# Side-chain changes in a nanobody designed against ribosome-binding factor A

The target was bacterial ribosome-binding factor A: MSARRAERVGEALREALAELLLREVKDPRVNSVTITSVRVTNDLGTAWVRFRCFGDNAAQERCLAGLRSAQRFLRGQLLRKLDLRRTPQLVFEIDHTLPEMERLSRALRDVTPED

The starting nanobody, numbered sequentially along its chain, was: QVQLQESGGGLVMTGGSLRLSCAVSGRTDDTYAIAWFRQAPGKEREFVSGMNWIIGFTYSADSVKDRFTISRDKTKNTVYLQMNSLKPEDTAVYYCAARLGYKPISRYSVEAYDYWGQGTQVTVSS

Predicted structure:
């Protein structure tokens, strides 16, 4: 798969995952999640999903644990709902590029708009 | 650049079924998503159901998600809306719309879609 197509798949997966997290994940640790990026390998084997949750660093770690526990469910939903040649394994990572913004926005959540 | 042609509308009784088609032509490689919207007389155009064209992920308005199913035939570049258990409140002109690229705009909003078909009338009678 070309790098251009992998980039477009990543963009589309970000939207799909955001919808699934909003509608289907009931884990209380997964609270107000923003998916900041999805990068997909050219072979569709892996999708690296960067995210931030509302709250402090401890909340981020709890959210990461919740996302990992939901990984099989989320991948199963993607498998049923997508027509990709291969459904990638989801690898969740805390997005550390916004730690200063998280501190400044603690009283008011600053969330990237859903597409 | 992208042309959309709806078909399959008509008159149907309450509880009946209807399948709408949207033929997609032109530069289909640039298409990011296809969605159905509807507009009843005197009301604003509202989102019904959509599909991301890249990965096939579908999404529907809560009011129709149990009754309407969006699908596609990639060999014909055609998107379908299967409408079951139709109600009089489903009466509207149904539009097919295409979104060419990702935008930081809700996929439920008319503003996210760049090209529109002419519409097909669906009338549900008692």
């Amino acid at each position: 798969m070309s790098a251009r197509r992998a980039e477009r798949v990543g963009e589309a997966l970000r939207e799909a995952l955001a919808e699934l997290l909003l509608r289907e994940v009931k884990d209380p640790r997964v609270n107000s999640v923003t998916i900041t990026s999805v990068r997909v390998t050219n072979d569709l084997g892996t999708a690296w999903v960067r995210f931030r949750c509302f709250g402090d660093n401890a909340a981020q770690e709890r959210c990461l644990a919740g996302l990992r526990s939901a990984q099989r469910f989320l991948r199963g939903q993607l498998l049923r709902k997508l027509d990709l040649r291969r459904t990638p394994q989801l690898v969740f990572e805390i997005d550390h590029t916004l730690p200063e913004m998280e501190r400044l926005s603690r009283a008011l959540r600053d969330v990237t708009p859903e597409d | 650049q992208v042309q959309l042609q709806e078909s399959g509308g008509g008159l149907v009784m309450t509880g009946g079924s209807l399948r709408l088609s949207c033929a997609v032509s032109g530069r289909t490689d640039d298409t990011y998503a296809i969605a159905w919207f509807r507009q009843a007389p005197g009301k604003e155009r509202e989102f019904v159901s959509g599909m991301n064209w890249i990965i096939g992920f579908t999404y529907s308005a809560d009011s129709v998600k149990d009754r309407f199913t969006i699908s596609r035939d990639k060999t014909k570049n055609t998107v379908y809306l299967q409408m079951n258990s139709l109600k009089p409140e489903d009466t509207a002109v149904y539009y097919c719309a295409a979104r060419l690229g990702y935008k930081p705009i809700s996929r439920y909003s008319v503003e996210a879609y760049d090209y529109w078909g002419q519409g097909t009338q669906v009338t549900v009678s008692s």

All structures and binding effects described here were predicted by computation, and none was measured.

## CDR2 against the target helix

The first mutant of the nanobody was Ile54→Gln + Ile105→Gln. Ile54, in CDR2, lay against target Arg8 and Val9, while Ile105, in CDR3, grazed target Asp115. The modelled interface deteriorated sharply, and the starting sequence remained the working design. No reliable binding arrangement emerged, possibly because a polar amide suited the nonpolar contact at position 54 poorly.

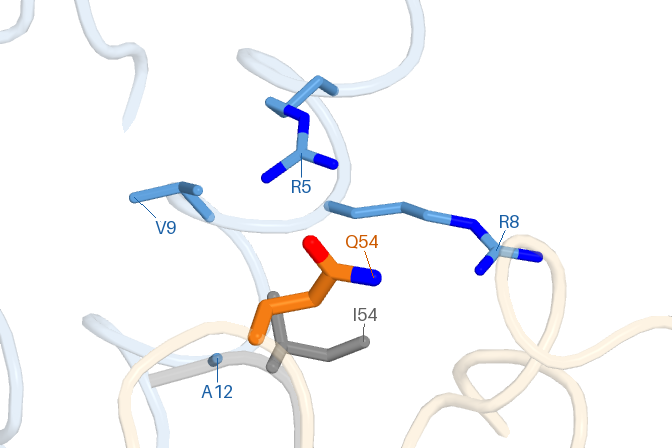
Ile54→Gln is shown near target Arg5, Arg8, Val9 and Ala12, with the old side chain gray, the new one orange and target residues blue. Here and below, any dashes link polar atoms that lie close in one sampled model; only those that persist from model to model count as bonds in the text.

Phe57→Trp enlarged a CDR2 ring that rested on target Ala16, Glu19, Leu20, Lys81 and Leu82. This mutant was expected to be a much stronger binder and became the working design. Trp57 gave up Leu20 and Lys81 but reached target Glu15, which also gained a salt bridge with binder Arg107. The broader indole probably covered this partly polar surface better.

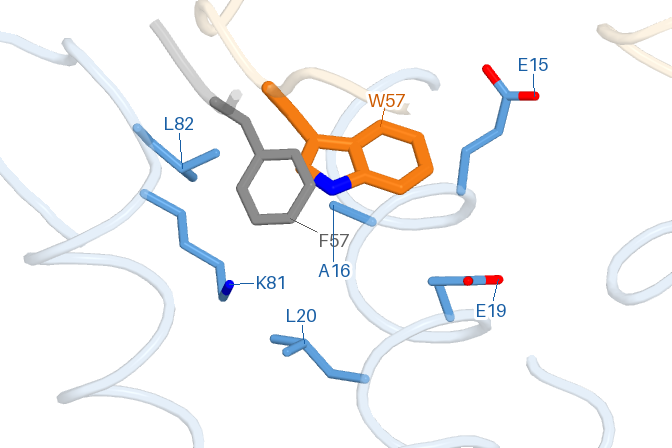
Phe57→Trp is shown with target Glu15, Ala16, Glu19, Leu20, Lys81 and Leu82.

## CDR1 and CDR3 along the charged helix face

In Thr31→Ile + Arg107→Ser, the original CDR1 threonine hydrogen-bonded to target Arg8 through its backbone, and the CDR3 arginine paired with target Glu15 and Glu19. The modelled interface deteriorated, so neither change was kept. Ile31 retained the backbone bond, but Ser107 only brushed Glu15, and binder Leu100 lost its backbone bond to Arg8. A new hydrogen bond from binder Tyr108 to Glu19 apparently did not make up for the missing salt bridges.

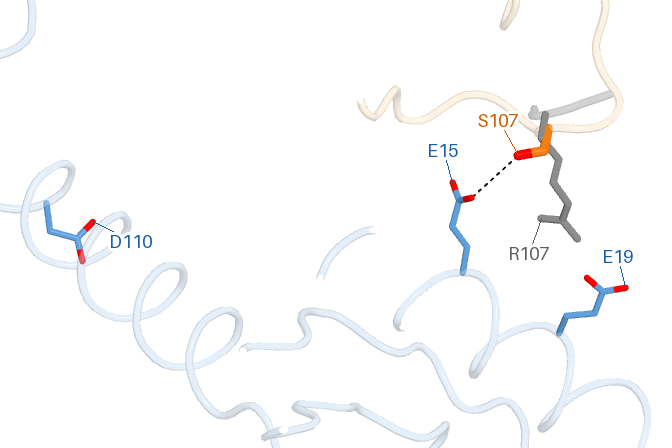
Arg107→Ser is shown with target Glu15, Glu19 and Asp110.

Thr31→Leu + Gly101→Glu altered the same threonine and a CDR3 glycine with no steady target contact. The modelled interface improved, and both changes entered the working design. Leu31 kept the backbone bond to target Arg8, and Glu101 formed a salt bridge with that arginine, although binder Asp29 lost its backbone bond to it. Charge pairing was a plausible source of the gain, but the changes were not tested separately.

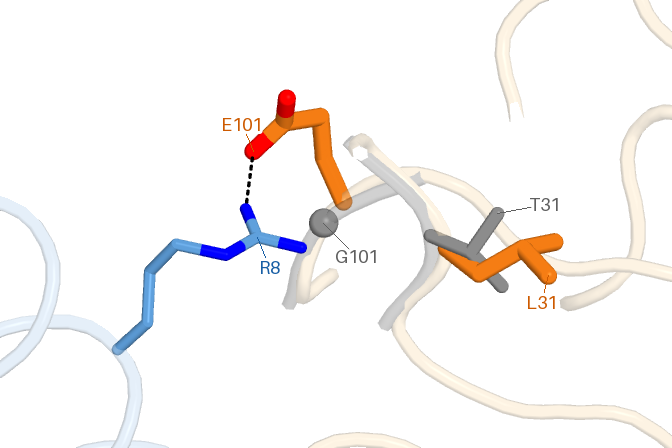
Thr31→Leu + Gly101→Glu is shown with target Arg8.

Asn52→Phe + Tyr102→Lys came next. Asn52, in CDR2, lightly touched target Ala12 and Glu15, while Tyr102, in CDR3, lay on target Glu11, Arg14 and Glu15 and hydrogen-bonded to Arg14. A much weaker binder was predicted, and the mutant was dropped. Phe52 packed against Ala12 and Glu15, while Lys102 kept Glu11 but placed a positive charge near Arg14. Binder Trp57 also lost Glu15 and Glu19, so charge repulsion, crowding by the new ring, or both may have been responsible.

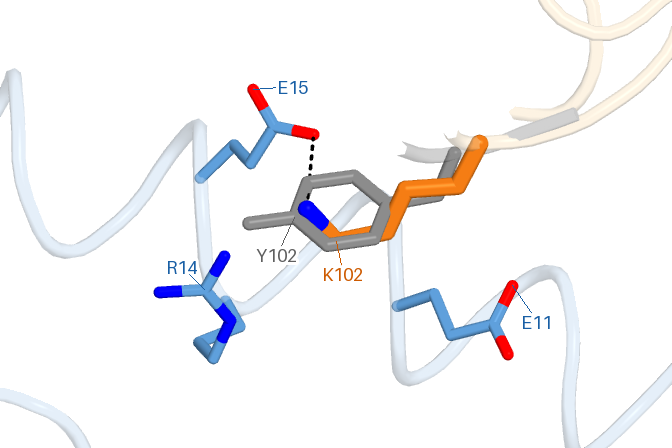
Tyr102→Lys is shown with target Glu11, Arg14 and Glu15.

## The surface around target Arg8 and Ala12

Ile54→Asn + Arg99→Lys replaced the isoleucine on target Arg8 and Val9 and a CDR3 arginine that now only skimmed target Glu15. The modelled interface deteriorated greatly, leaving the working design unchanged. Asn54 made only marginal contact with target Arg8, Asp83 and Leu84, and Lys99 had no steady partner. Lost nonpolar packing at position 54 was the likelier cause.

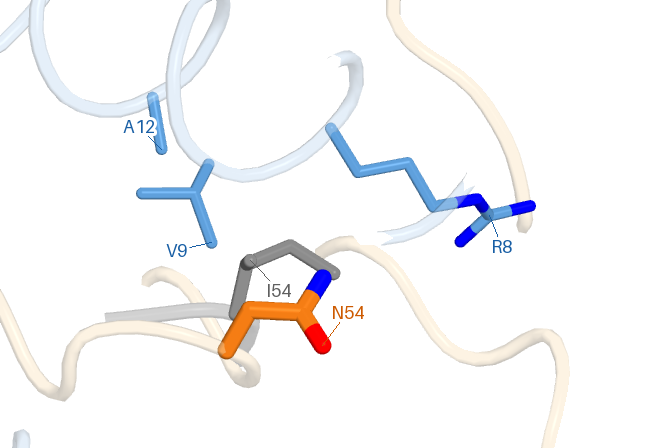
Ile54→Asn is shown with target Arg8, Val9 and Ala12.

Tyr32→Glu + Arg99→Leu paired another change to that arginine with one in CDR1. Tyr32 packed on target Ala12 and hydrogen-bonded to target Glu15 and to the backbone of Glu11 and Ala12. Expected to be a far weaker binder, the mutant was discarded. It could not be placed confidently on the target, perhaps because it lacked the tyrosine's bonds and brought an acid toward the target's glutamates.

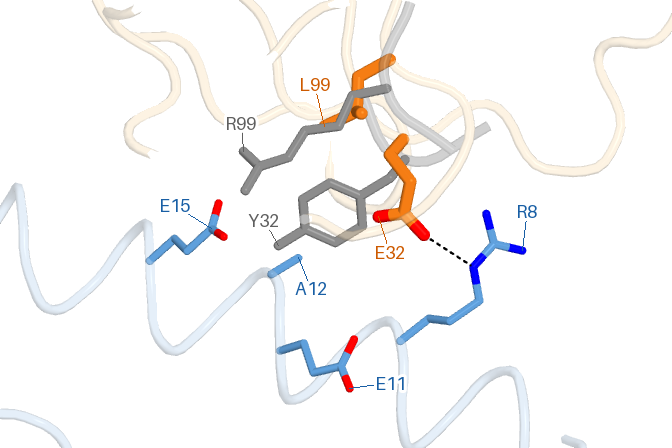
Tyr32→Glu + Arg99→Leu is shown with target Arg8, Glu11, Ala12 and Glu15.

Val110→Ala shortened a CDR3 residue that had no lasting contact with the target. The modelled interface was essentially unchanged, and the working design kept its valine. Ala110 likewise found no partner, consistent with a position outside the binding surface.

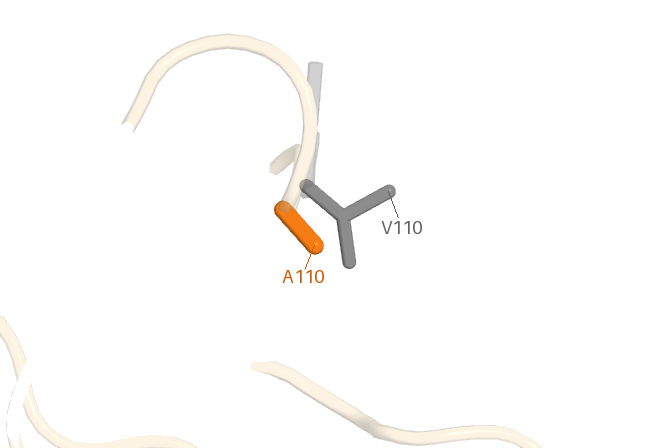
Val110→Ala is shown with no target residue close enough to be drawn.

Tyr32→Trp + Gly56→Lys replaced the hydrogen-bonding tyrosine and a CDR2 glycine that grazed target Lys81 and Asp83. The modelled interface deteriorated markedly, and both changes were rejected. Trp32 packed on target Arg8, Glu11 and Ala12 but made none of the tyrosine's hydrogen bonds, while Lys56 formed a salt bridge with Asp83. The new contacts apparently could not offset the loss of the hydroxyl or of the glycine's flexibility.

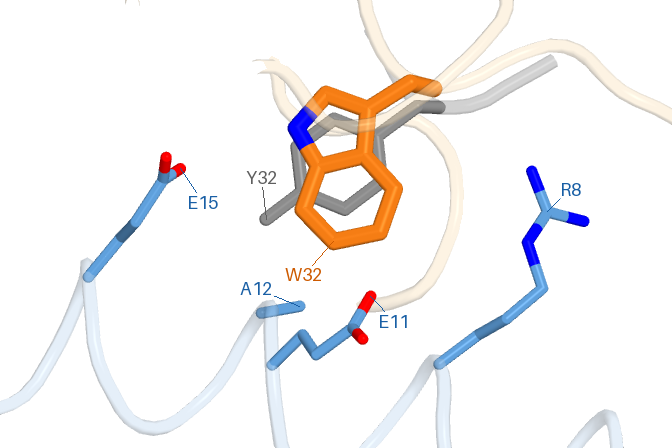
Tyr32→Trp is shown with target Arg8, Glu11, Ala12 and Glu15.

Ile54→Ala trimmed the side chain resting on target Arg8 and Val9 to a methyl group. The result was expected to be a much weaker binder and was not retained. No dependable complex was obtained. Because this change stood alone and added no polarity, it suggested that position 54 needed nonpolar bulk.

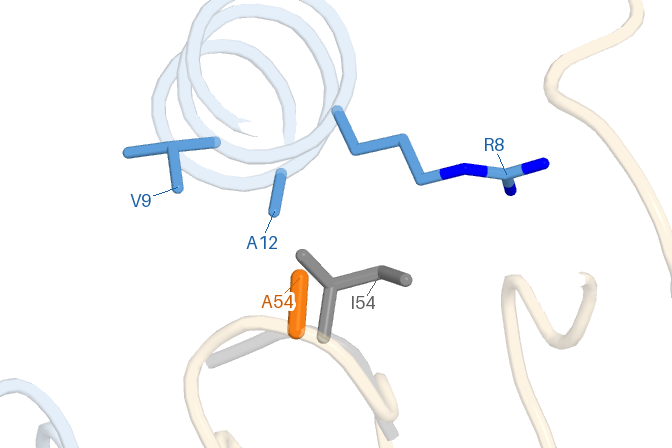
Ile54→Ala is shown with target Arg8, Val9 and Ala12.

## Aromatic side chains near target Glu15

Tyr102→Ala removed the ring that covered target Glu11, Arg14 and Glu15, along with its hydrogen bond to Arg14. Predicted binding stayed about the same, and the tyrosine was kept. Ala102 touched only Glu11, which binder Tyr32 now also packed against, and binder Arg107 lost its salt bridge to Glu15. Despite its contacts, Tyr102 seemed dispensable, so its removal alone was unlikely to explain the earlier Asn52→Phe + Tyr102→Lys result.

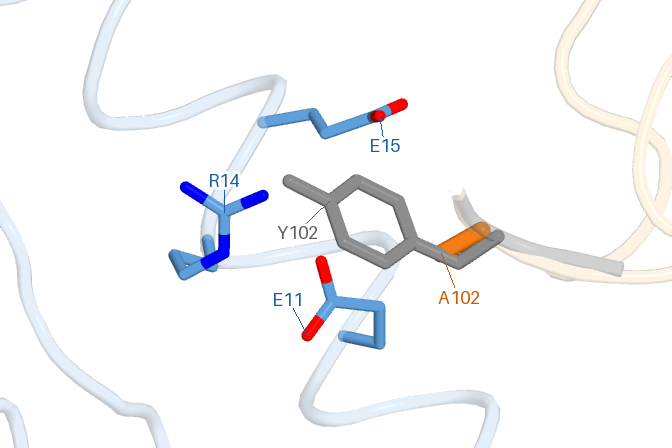
Tyr102→Ala is shown with target Glu11, Arg14 and Glu15.

Trp57→His + Glu101→Thr replaced the indole on target Glu15, Ala16, Glu19 and Leu82 and the acid paired with target Arg8. The modelled interface deteriorated severely, and the working design stood. His57 hydrogen-bonded to Glu19 but no longer reached Glu15, and Thr101 made no steady contact. Both the smaller ring and the missing salt bridge may have contributed.

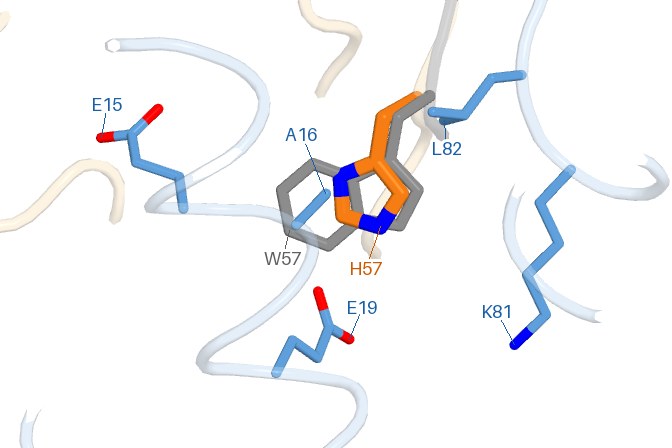
Trp57→His is shown with target Glu15, Ala16, Glu19, Lys81 and Leu82.

Trp57→Phe + Tyr102→Phe returned that indole to the starting residue and removed the hydroxyl from the ring bonded to target Arg14. This mutant was expected to be a far weaker binder and was set aside. Phe102 kept its packing without the hydrogen bond, Phe57 exchanged target Glu15 for Lys81, and binder Arg107 lost Glu15. Since position 102 had tolerated alanine, the reversal at 57 was the probable cause.

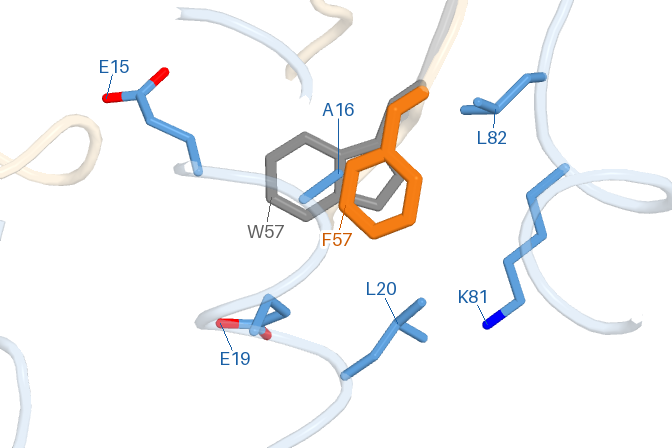
Trp57→Phe is shown with target Glu15, Ala16, Glu19, Leu20, Lys81 and Leu82.

## Between the target helix and the Asp83 loop

Ile54→Asn + Ile55→Phe altered adjacent CDR2 residues. Ile54 lay on target Arg8 and Val9, while Ile55 nestled among target Ala12, Leu13, Leu82 and Leu84 and formed a backbone-to-backbone hydrogen bond with Asp83. A large deterioration of the modelled interface ruled the mutant out. Its position on the target was uncertain. Phe55 may have been too bulky, but Asn54 had already appeared in an unfavorable mutant and could have sufficed.

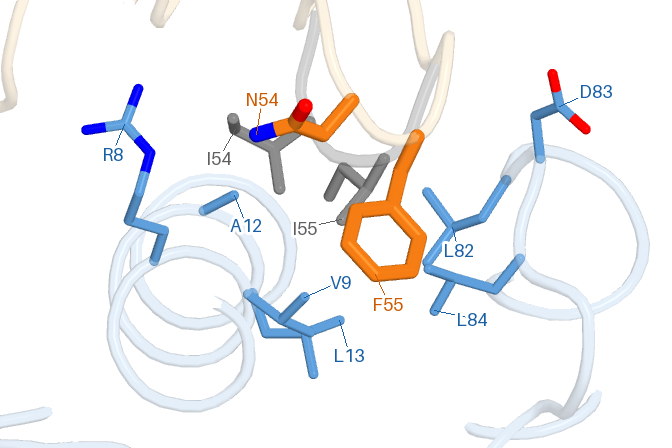
Ile54→Asn + Ile55→Phe, laid onto the working design's pose, is shown with target Arg8, Val9, Ala12, Leu13, Leu82, Asp83 and Leu84.

Tyr32→Arg put a positive charge in place of the ring that bonded to target Glu11, Ala12 and Glu15. The prediction was for a much weaker binder, and Tyr32 stayed. No convincing binding mode was found. Even with acidic target residues nearby, a flexible cation apparently could not reproduce the tyrosine's shape and bonding geometry.

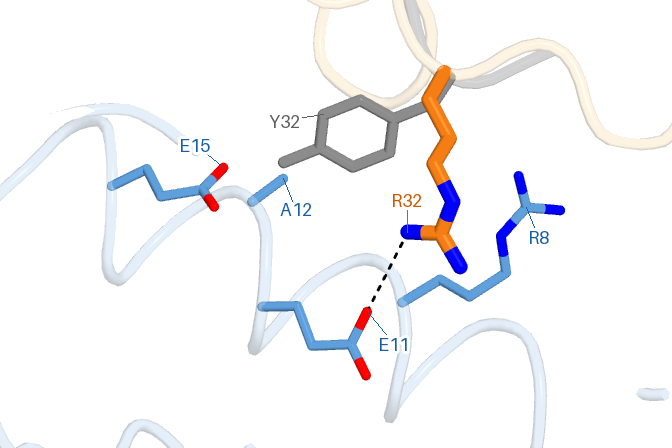
Tyr32→Arg is shown with target Arg8, Glu11, Ala12 and Glu15.

Tyr32→Leu + Gly56→Phe put nonpolar side chains in place of that tyrosine and the glycine beside target Lys81 and Asp83. The modelled interface deteriorated steeply, and neither change was adopted. This complex also could not be modelled with confidence. Leucine lacked the hydroxyl, like every other replacement at 32, although Phe56 may have shared responsibility.

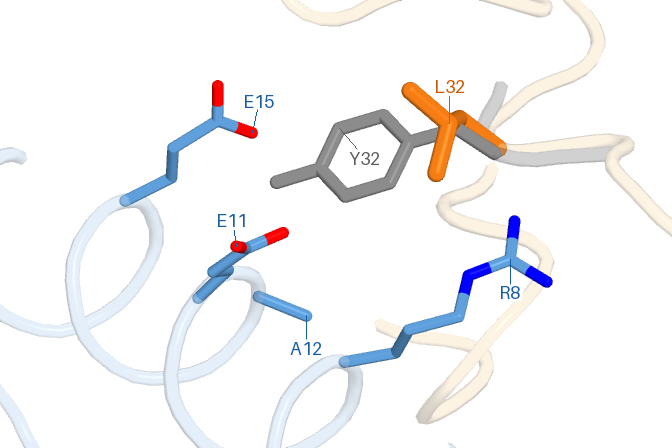
Tyr32→Leu is shown with target Arg8, Glu11, Ala12 and Glu15.

Ile54→Leu + Tyr108→His reshaped the side chain on target Arg8 and Val9 and replaced a CDR3 ring that just reached target Glu19. Expected to be a stronger binder, this mutant became the working design. Leu54 packed on Arg8 alone, and His108 had no steady contact. Leucine preserved the nonpolar bulk that glutamine, asparagine and alanine lacked, but the contacts did not explain the gain, and neither change could be credited alone.

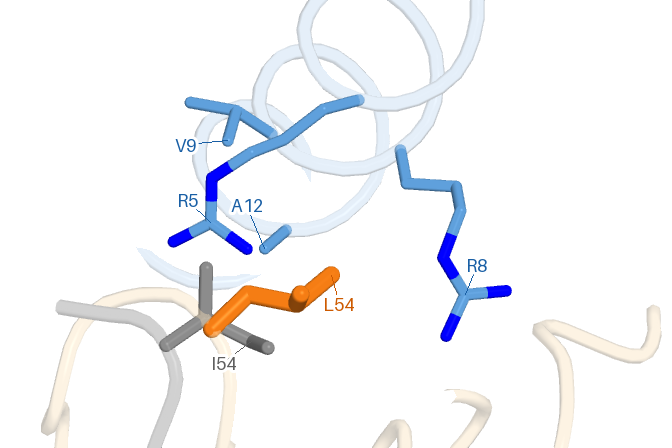
Ile54→Leu is shown with target Arg5, Arg8, Val9 and Ala12.

Gly56→Phe + Ser106→Lys changed the glycine, whose backbone now hydrogen-bonded to target Asp83, and a CDR3 serine with no steady contact. The modelled interface deteriorated substantially, so the working design was retained. Phe56 packed on Asp83 without the backbone bond, and Lys106 found no partner. Binder Lys74 gained a salt bridge to Asp83, while binder Arg107 lost its bridge to target Glu15. A side chain at 56 may have disturbed the close approach of the two loops.

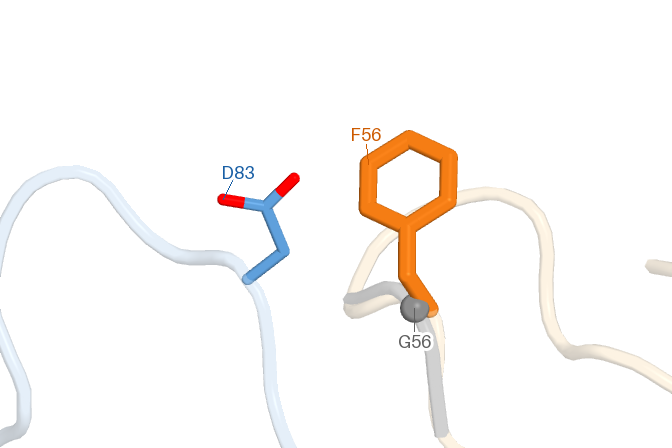
Gly56→Phe is shown with target Asp83.

## What the predictions favored on this target

The best design carried Thr31→Leu + Ile54→Leu + Phe57→Trp + Gly101→Glu + Tyr108→His. It had a confidently modelled interface and was expected to be a much stronger binder than the starting nanobody.

Its sequence was: QVQLQESGGGLVMTGGSLRLSCAVSGRTDDLYAIAWFRQAPGKEREFVSGMNWLIGWTYSADSVKDRFTISRDKTKNTVYLQMNSLKPEDTAVYYCAARLEYKPISRHSVEAYDYWGQGTQVTVSS

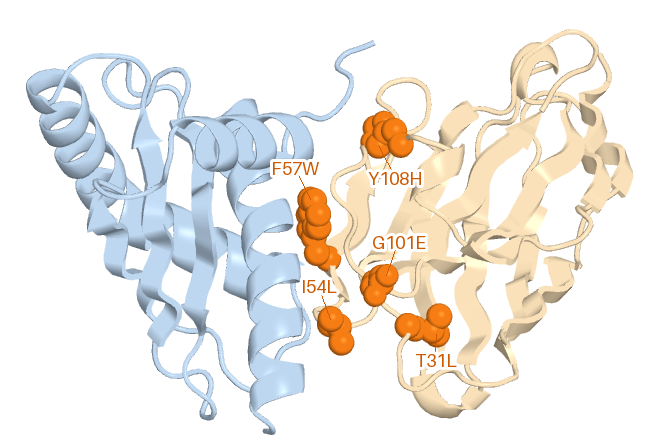
The whole final complex is shown with the target pale blue, the binder pale orange and the side chains that differ from the start as orange spheres.

The predictions favored a binder anchored by CDR2 and Tyr32. In CDR2, this meant leucine or isoleucine at 54 against target Arg8, glycine at 56 beside target Asp83, and tryptophan at 57 across target Glu15, Ala16, Glu19 and Leu82. Ile55 filled the nonpolar patch between the target's helix and loop, although it was never changed alone. Position 32 appeared to need tyrosine, with its ring on target Ala12 and its hydroxyl available for hydrogen bonds.

Complementary charges surrounded this core: binder Arg107 paired with target Glu15 and Glu19, and binder Asp30, Asp62 and Arg72 with target Arg4, Arg23 and Asp83, respectively. Leu31 and Glu101 were favored together, though the salt bridge from Glu101 to target Arg8 was not among the final model's contacts. Binder positions 102 and 110 tolerated alanine.

The predictions argued against small or polar residues at 54, smaller rings at 57 and every tested replacement of Tyr32. On less direct evidence, from paired changes, they also disfavored large side chains at 56, removal of Arg107 and a positive charge near target Arg14.